Q: What is the target, and where does the binder sit on it?

A: It is a Flavobacteriia protein of the peptidase M15B and M15C group (DD-carboxypeptidase VanY/endolysin), possibly a single domain. A 74-residue minibinder with three helices lies across a site formed by a target helix and nearby strands and loops. All structures here are predicted, and each mutation's effect is judged by computation rather than measured.

Q: Here is the target sequence: MKIKPTIYPYFLGFSLLAITPSCAQKTENQSVIEVDNTQTLDTVNIEQQHFSMDELIGKSKLDLVGKDYQLRPEVAKAFEAMSQEARKAGFRIVVVSSYRNYNYQNGIWERKYKANISKKMKPIDNLNKIIEYSTIPGTSRHHWGTDLDIIDISKGYPKDPLNEKHFNEGGQMHEFKKWLDENAENFGFYLVYTNATDRKGFRYEPWHFSYKAISKPMLAAFKKLDIKTILQNNLLMGSENFSDEFIQKYINENIFDINPSLLP

And here is the starting binder: MSDADEFLPDDIDPDMSSEDAIEALRQFAREMYGDDPEEAEEFAENILEGLSQIENPQDAKMYLRGIMRANRDH

Predicted complex (target, then binder):
């Protein structure tokens, strides 16, 4: 595979070269050891549902595509079709976030945990504060290559792009929100964290969409995992305080209290 | 109610050069992906590709700052 030259004509001025050679040590290690044991039991269950455990928790390398995002090929195809129709309607969709692996999410987790320690928070208060705004590593829908955070830049480049004020009446993305409400589902994209008044999960995110045809089966497979044991054994910062009650509440409210159309 | 700034060791200063802002993004990517330089590079390049159509360099920097904060906090 050739490394494409990346050109940033406006941001860098006259730069013709922005090739960052990826010195990927695409490791041959990954192919040797796990052929037999670790994949037969868990993989067979999940492959009958088309997803391995590592894939569901963000520890598998996925076949992803995209220039300004990383998405599964089917998701990317649907997104480009939606983006093209949005452009005809006068909108310019930008992807703020898409695929995130386990290590990425753990970086967010650790940074927030350490910051709260610096504020001298008690351990349990620390955990509760983090999960107001961030998923526990392994539980993010961004691990699946099906989910993306999108905005419209047709009316400018906001300083705080993921803010619901932009989507509200009078905001620069309000007409985009109305267009999404009428059109996104035609392309297979569903809002995840709705503004339904009885929802207890993550806050309303008018920008966060999921490709249902893949993400709904992935959630079904994820639900069959022993999520509590996985989270309690992952050695995350603060996990010594992952009580059964804390984890069960997180599962019920942060993982599954979402748009009912996306529930298996 | 703390400002999200308490979680921002690698913010974008509006007065820094575009070259320095790109390096800040790449450092952010390396910190988020740890010892996975291929994923860090892909993440940074995806963001830079998304910025490629912004003609005004100051607008590009402020948007990059917003993108980095969104990816850190969400």
């Amino acid at each position: 595979m050739k490394i494409k030259p990346t050109i940033y004509p406006y941001f860098l001025g006259f730069s013709l070269l922005a090739i960052t050679p990826s010195c990927a040590q695409k490791t041959e290690n990954q192919s040797v050891i796990e052929v037999d044991n670790t994949q037969t039991l868990d993989t067979v269950n999940i492959e009958q549902q088309h997803f391995s455990m590592d894939e569901l928790i963000g520890k598998s390398k996925l076949d992803l595509v995209g220039k300004d995002y990383q998405l599964r090929p089917e998701v990317a195809k649907a997104f480009e079709a939606m983006s093209q129709e949005a452009r005809k309607a006068g909108f310019r969709i930008v992807v703020v976030s898409s695929y995130r692996n386990y290590n990425y999410q753990n970086g967010i987790w650790e940074r927030k945990y350490k910051a709260n320690i610096s504020k001298k928070m008690k351990p349990i208060d620390n955990l509760n504060k983090i999960i107001e705004y961030s998923t526990i590593p392994g539980t993010s829908r961004h691990h699946w290559g099906t989910d993306l955070d999108i905005i419209d830049i047709s009316k400018g480049y906001p300083k705080d792009p993921l803010n619901e004020k932009h989507f509200n009446e009078g905001g620069q993305m309000h007409e985009f929100k109305k267009w999404l409400d009428e059109n996104a589902e035609n392309f297979g994209f569903y809002l995840v964290y709705t503004n339904a008044t009885d929802r207890k999960g993550f806050r309303y995110e008018p920008w966060h969409f999921s490709y249902k045809a893949i993400s709904k089966p992935m959630l079904a497979a994820f639900k069959k995992l022993d999520i509590k044991t996985i989270l309690q054994n992952n050695l995350l910062m603060g996990s010594e305080n992952f009580s059964d009650e804390f984890i069960q509440k997180y599962i019920n409210e942060n993982i599954f209290d979402i748009n009912p159309s996306l529930l298996p | 109610m703390s400002d999200a700034d308490e979680f921002l060791p690698d913010d974008i200063d509006p007065d820094m050069s575009s070259e320095d802002a790109i390096e800040a993004l790449r450092q952010f990517a390396r910190e988020m992906y740890g010892d996975d330089p291929e994923e860090a590079e892909e993440f940074a390049e995806n963001i830079l590709e998304g910025l490629s159509q912004i003609e005004n360099p100051q607008d590009a920097k402020m948007y990059l700052r917003g993108i980095m904060r969104a990816n850190r906090d969400h």

How do they meet in this initial baseline?

A: Binder M32, Y33 and F43 gather around target Y104. Binder helix 2 runs along the target loop from K67 to Q70, while helix 3 reaches target V96, Y157 and L162.

Q: What does S52A do to the binder?

A: It is predicted to be neutral. The serine, in helix 2, has no consistent partner, and alanine only grazes target P9 and Y10. The hydroxyl seems to matter little, and the baseline is unchanged.

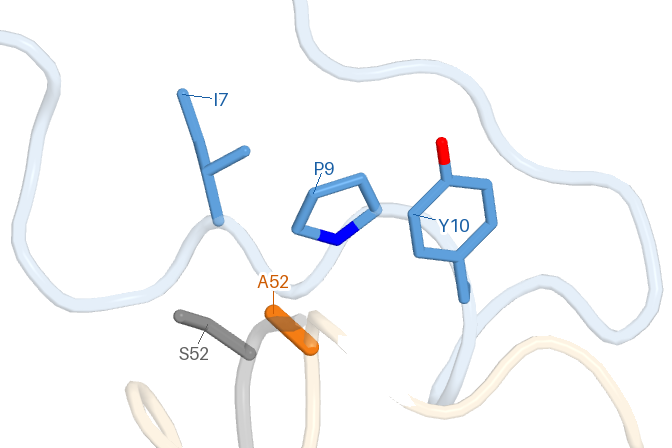
Binder S52A near target I7, P9 and Y10, with the old side chain gray, the new one orange and target residues blue. Dashes in these pictures mark polar contacts in a single prediction; the description keeps to bonds found in a majority of the models.

Q: What about M32Q, in helix 1?

A: The calculation is indifferent to it, so methionine stays. Binder M32 rests against target Y104, G107, I108 and R111, with a backbone hydrogen bond to Y104. The more polar glutamine holds no lasting contact, but the binder adopts a different pose, which may make up for the loss.

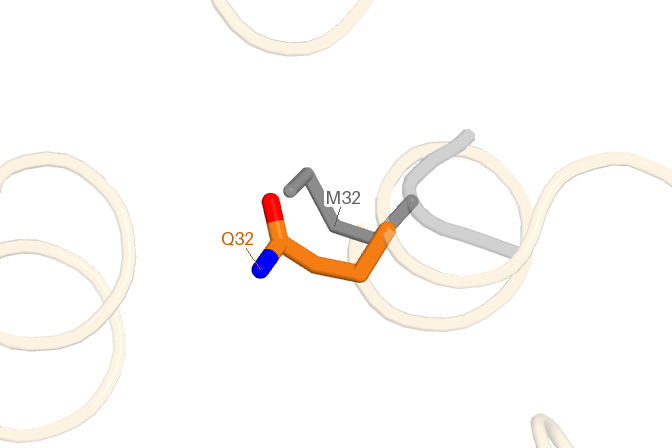
Binder M32Q, with the old binder laid onto the new pose and no target residue close enough to draw.

Q: And L48F, in helix 2?

A: This mutant is strongly disfavored by the calculation. The leucine has no regular contact with the target, yet with phenylalanine the binder cannot be placed reliably. Lost contacts do not explain that, though the bulkier ring may be hard to accommodate.

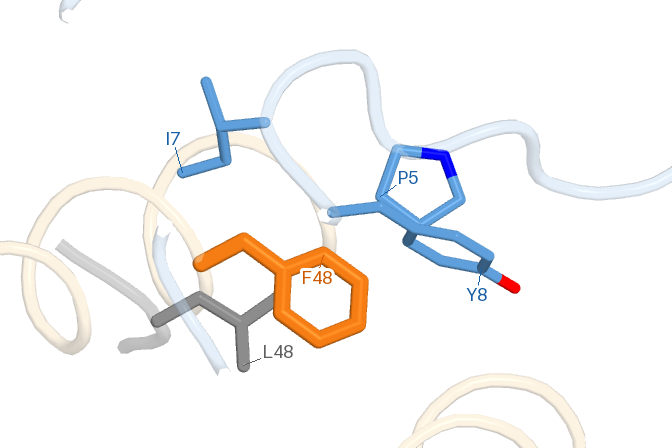
Binder L48F beside target P5, I7 and Y8.

Q: How does H74Y, at the binder's C-terminus, fare?

A: It is computed to be neutral and is not kept. Histidine touches target L162 and W207 and hydrogen-bonds to E205, whereas tyrosine leans on target Y133. Both keep a backbone hydrogen bond to target R100, so one set of ring contacts apparently substitutes for the other.

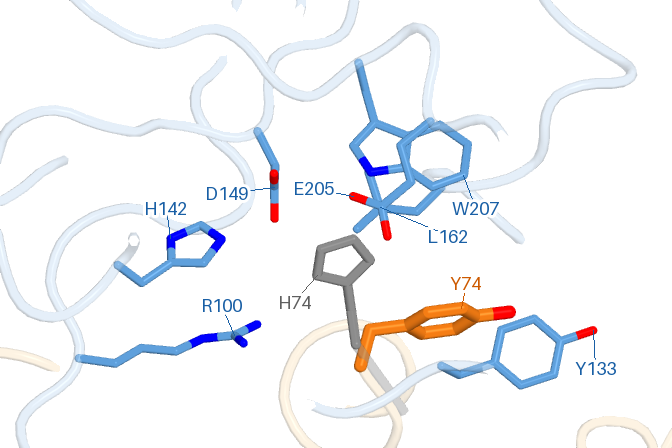
Binder H74Y among target R100, Y133, L162, E205 and W207.

Q: What happens with I22L?

A: It is predicted to be highly deleterious. Binder I22, in helix 1, sits against target F11, and the leucine mutant has no dependable docking position. The two side chains are equally large and similarly hydrophobic, so the place where they branch may matter.

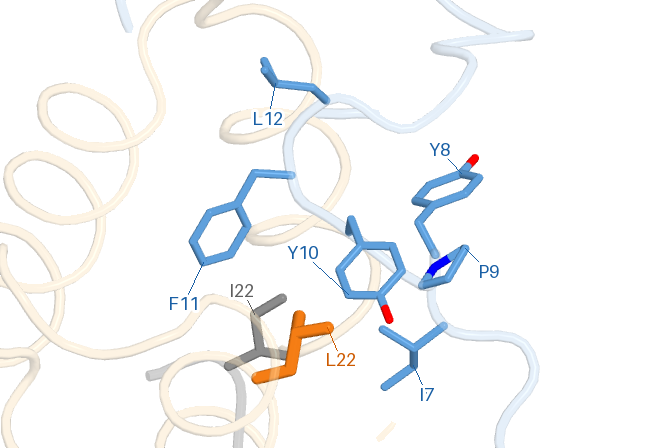
Binder I22L with the target stretch from I7 to L12.

Q: And I22A at the same position?

A: That is computed to be unfavorable, though less severely. The isoleucine contact with target F11 again gives way to an uncertain placement. Since alanine removes more bulk than leucine yet costs less, shape seems a better explanation than size alone.

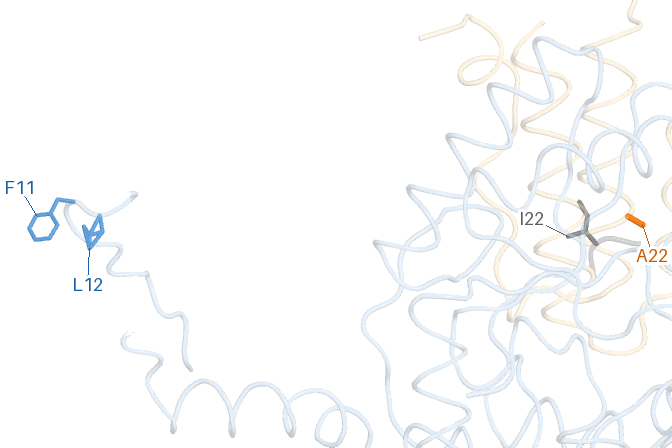
Binder I22A next to target F11 and L12.

Q: What does E55A do?

A: The calculation disfavors it heavily. This binder loop glutamate has no persistent target partner, but the alanine mutant finds no convincing pose. The contacts leave the result unexplained.

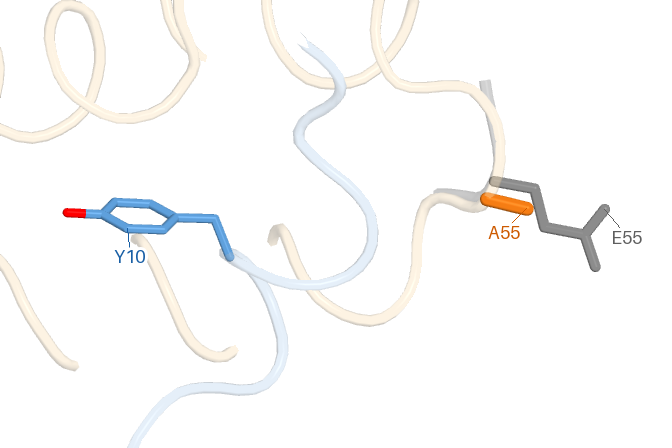
Binder E55A near target Y10.

Q: How about E49D, in helix 2?

A: It is predicted to be deleterious. Glutamate lies along target K67 and D68, and with aspartate the binder's position becomes unclear. The charge is the same but the chain is one carbon shorter, which suggests that reach matters here.

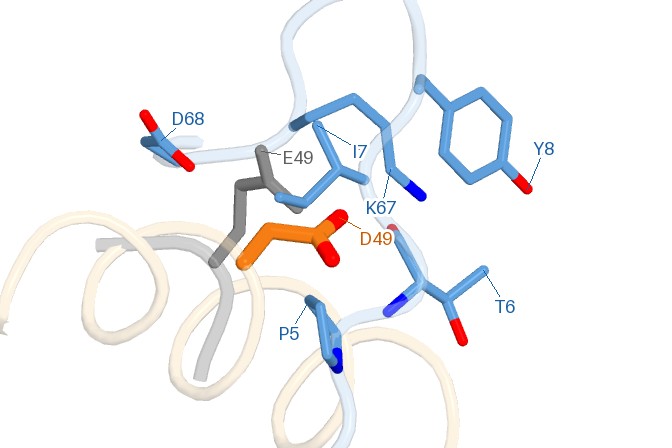
Binder E49D with target K67, D68 and the segment from P5 to Y8.

Q: Back in helix 1, what about M32F?

A: This mutation is computed to be very unfavorable. Methionine fits against the target helix carrying Y104 and I108, while phenylalanine leaves no well-defined complex. Given that flexible glutamine is tolerated, in another pose, the rigid ring is a plausible cause.

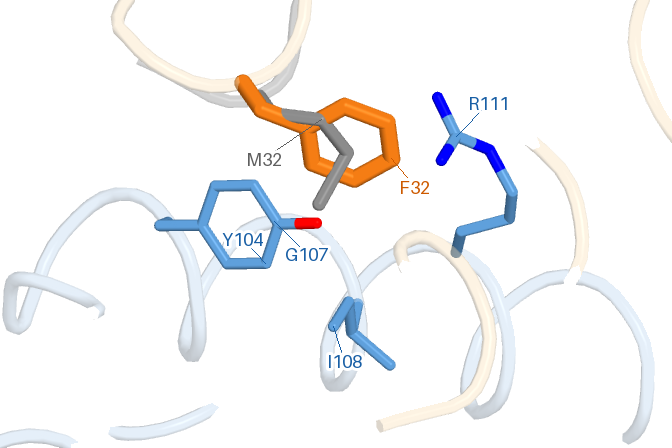
Binder M32F facing target Y104, G107, I108 and R111.

Q: What comes of N71D, in helix 3?

A: It is disfavored by the calculation. Binder N71 hydrogen-bonds to target S97 and the backbone of V96, and through its own backbone to target Y104. The mutant has no trustworthy placement, perhaps because aspartate lacks the amide's hydrogen-bond donor and brings a charge into this polar network.

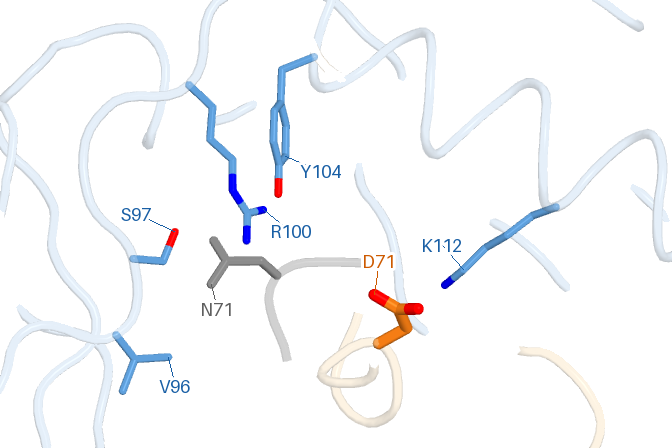
Binder N71D laid onto the earlier design's pose, with target V96, S97, R100, Y104 and K112.

Q: And I67A, on the same helix?

A: It is predicted to be strongly deleterious, so the starting design remains the baseline. Isoleucine makes a hydrophobic contact with target V96, and the alanine mutant fails to settle into a clear pose. The cost could come from that contact or from weaker support for helix 3 within the binder.

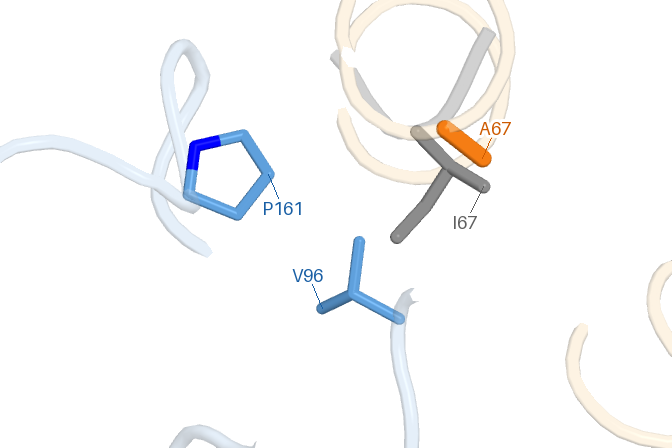
Binder I67A laid onto the earlier design's pose, near target V96 and P161.

Q: What is the effect of N46M?

A: The calculation favors it, and it becomes the baseline. In helix 2, asparagine hydrogen-bonds to the backbone of target K67 and touches D68 and Y69. Methionine gives up that bond and stretches across target D68, Y69 and Q70, while binder M32 loses its backbone bond to target Y104. Broader packing by a long nonpolar chain seems to outweigh these losses.

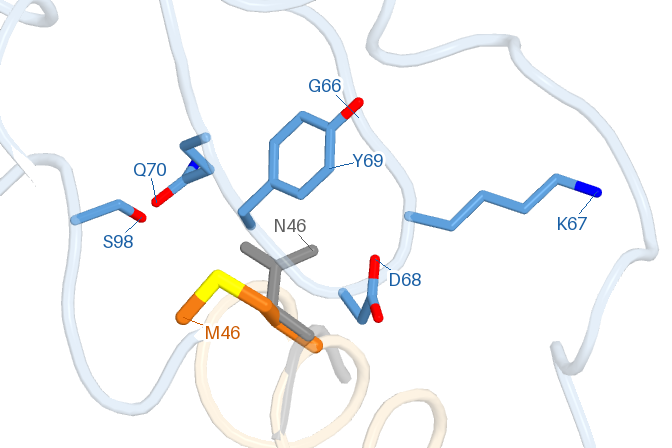
Binder N46M along the target loop from G66 to Q70.

Q: With N46M in place, what does E49R do?

A: It is predicted to be beneficial and is carried forward too. Where glutamate lies against target K67 and D68, arginine contacts target T6 and K67 and hydrogen-bonds to the K67 backbone. That restores a kind of bond given up by N46M. Together with the earlier aspartate result, it suggests that this position suits a long side chain able to donate a hydrogen bond.

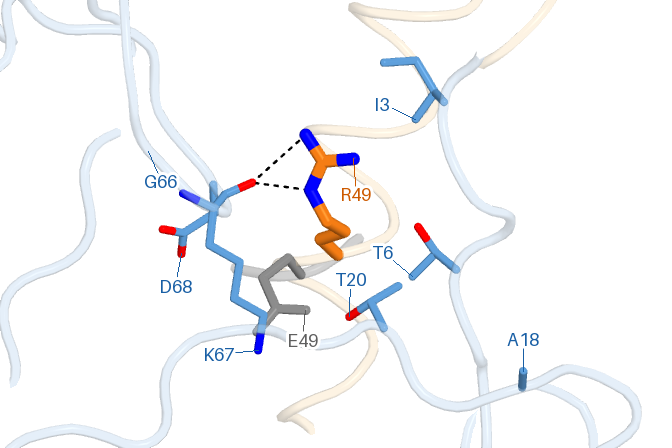
Binder E49R near target T6, G66, K67 and D68.

Q: How does S52A behave on the N46M+E49R baseline?

A: Again it is computed to be neutral, and serine stays. The serine now brushes target I7, P9, Y10 and K67, while alanine has no stable contact. As the pose shifts, binder R72 meets target R111 and binder E55 leaves target Y10, apparently an even trade.

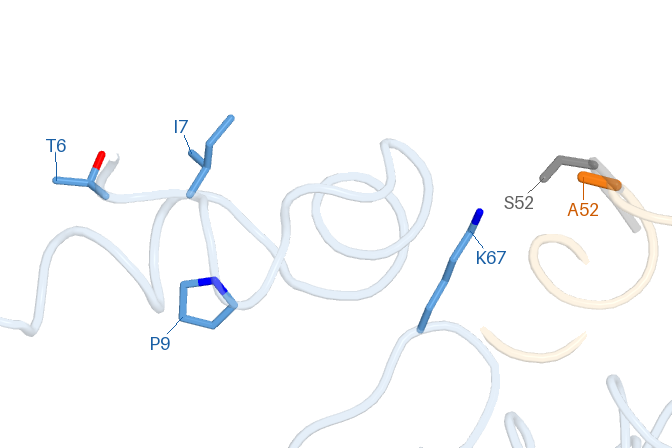
Binder S52A with target T6, I7, P9 and K67.

Q: What about Y63L, in helix 3?

A: It is computed to be highly favorable and joins the baseline. Tyrosine at this stage contacts target V94 and Y157, and leucine keeps both and adds I153. The binder moves, bringing its M62 against target Y157, its R65 against target K159 and its R69 against target D160. Meanwhile binder I54 parts from target Y157, and binder I67 from target V96. The smaller aliphatic side chain probably fits this hydrophobic patch better and lets helix 3 settle along the neighboring loop.

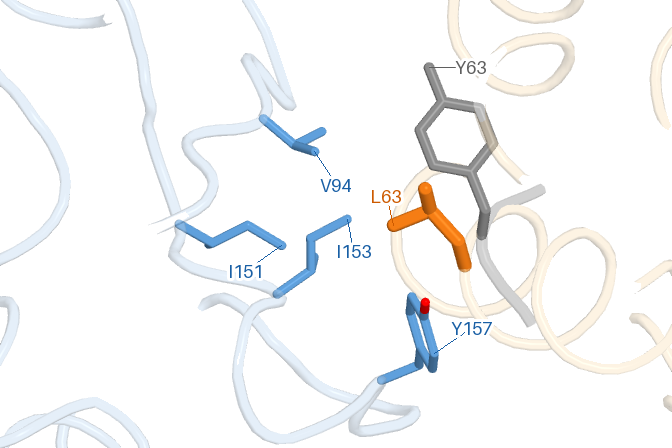
Binder Y63L among target V94, I151, I153 and Y157.

Q: What does E6I do on top of N46M+E49R+Y63L?

A: The calculation neither favors nor disfavors it, and it is not adopted. Glutamate, in the binder's N-terminal loop, forms a salt bridge with target K119. Isoleucine finds no lasting partner and the pose shifts, so the bridge looks dispensable, as salt bridges exposed to water often are.

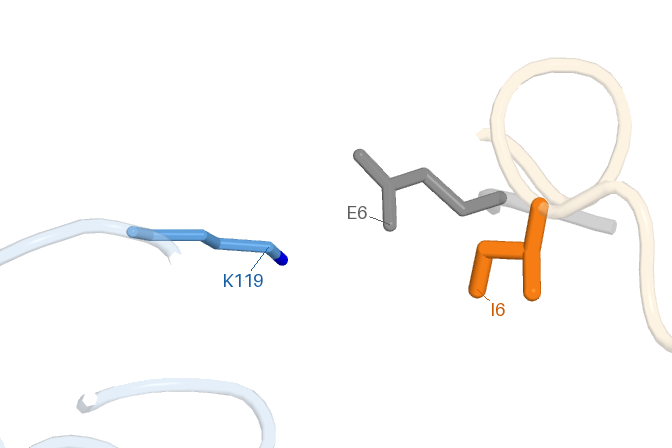
Binder E6I near target K119.

Q: And L48V?

A: It is predicted to be neutral, leaving the baseline as it is. Binder L48 now touches target Y8, a contact that valine loses as the pose adjusts. A smaller residue seems easier to accept here than a larger one, although the phenylalanine result comes from an earlier baseline.

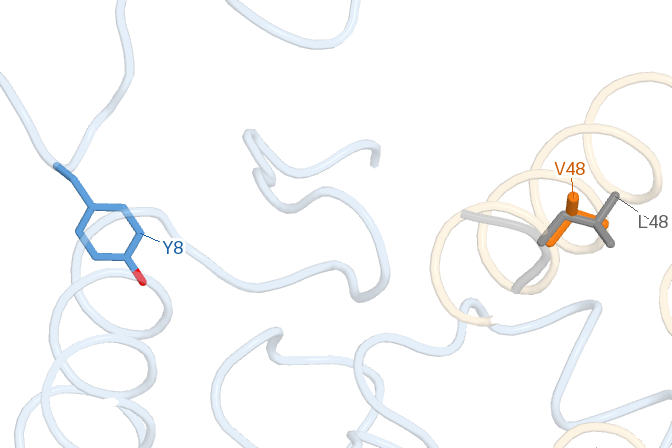
Binder L48V beside target Y8.

Q: Which design comes out best overall?

A: N46M+E49R+Y63L, which the calculation strongly favors over the start and whose interface is predicted with confidence. Its sequence is: MSDADEFLPDDIDPDMSSEDAIEALRQFAREMYGDDPEEAEEFAEMILRGLSQIENPQDAKMLLRGIMRANRDH

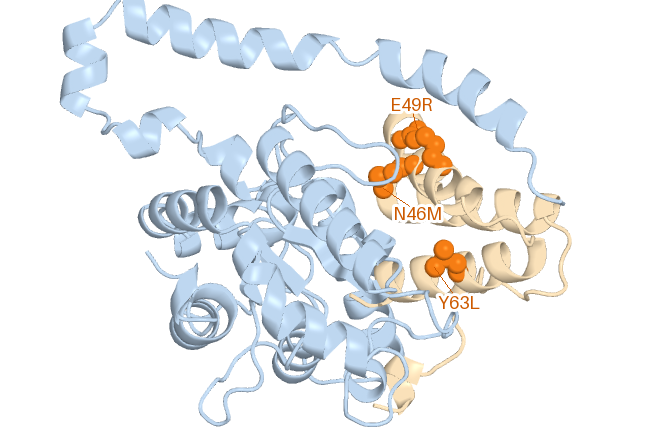
The whole final complex, with the target pale blue, the binder pale orange and the N46M+E49R+Y63L side chains as orange spheres.

Q: What, then, does this target want from a binder?

A: The predictions favor a medium-sized aliphatic residue at binder position 63, against target V94, I153 and Y157. Along the target loop from K67 to Q70, they favor long side chains, nonpolar at binder position 46 and hydrogen-bond donating at 49. They also favor keeping the amide of binder N71 for the target V96 backbone, and a flexible chain at binder position 32, where methionine joins binder Y33 and F43 around target Y104.

On the binder, they argue against phenylalanine at 32 or 48, aspartate at 49 or 71, leucine or alanine at 22, and alanine at 55 or 67, all judged in the starting design. Positions 6, 52 and 74 accept the mutations tried with no computed gain. A residue without a target contact is not necessarily free to change.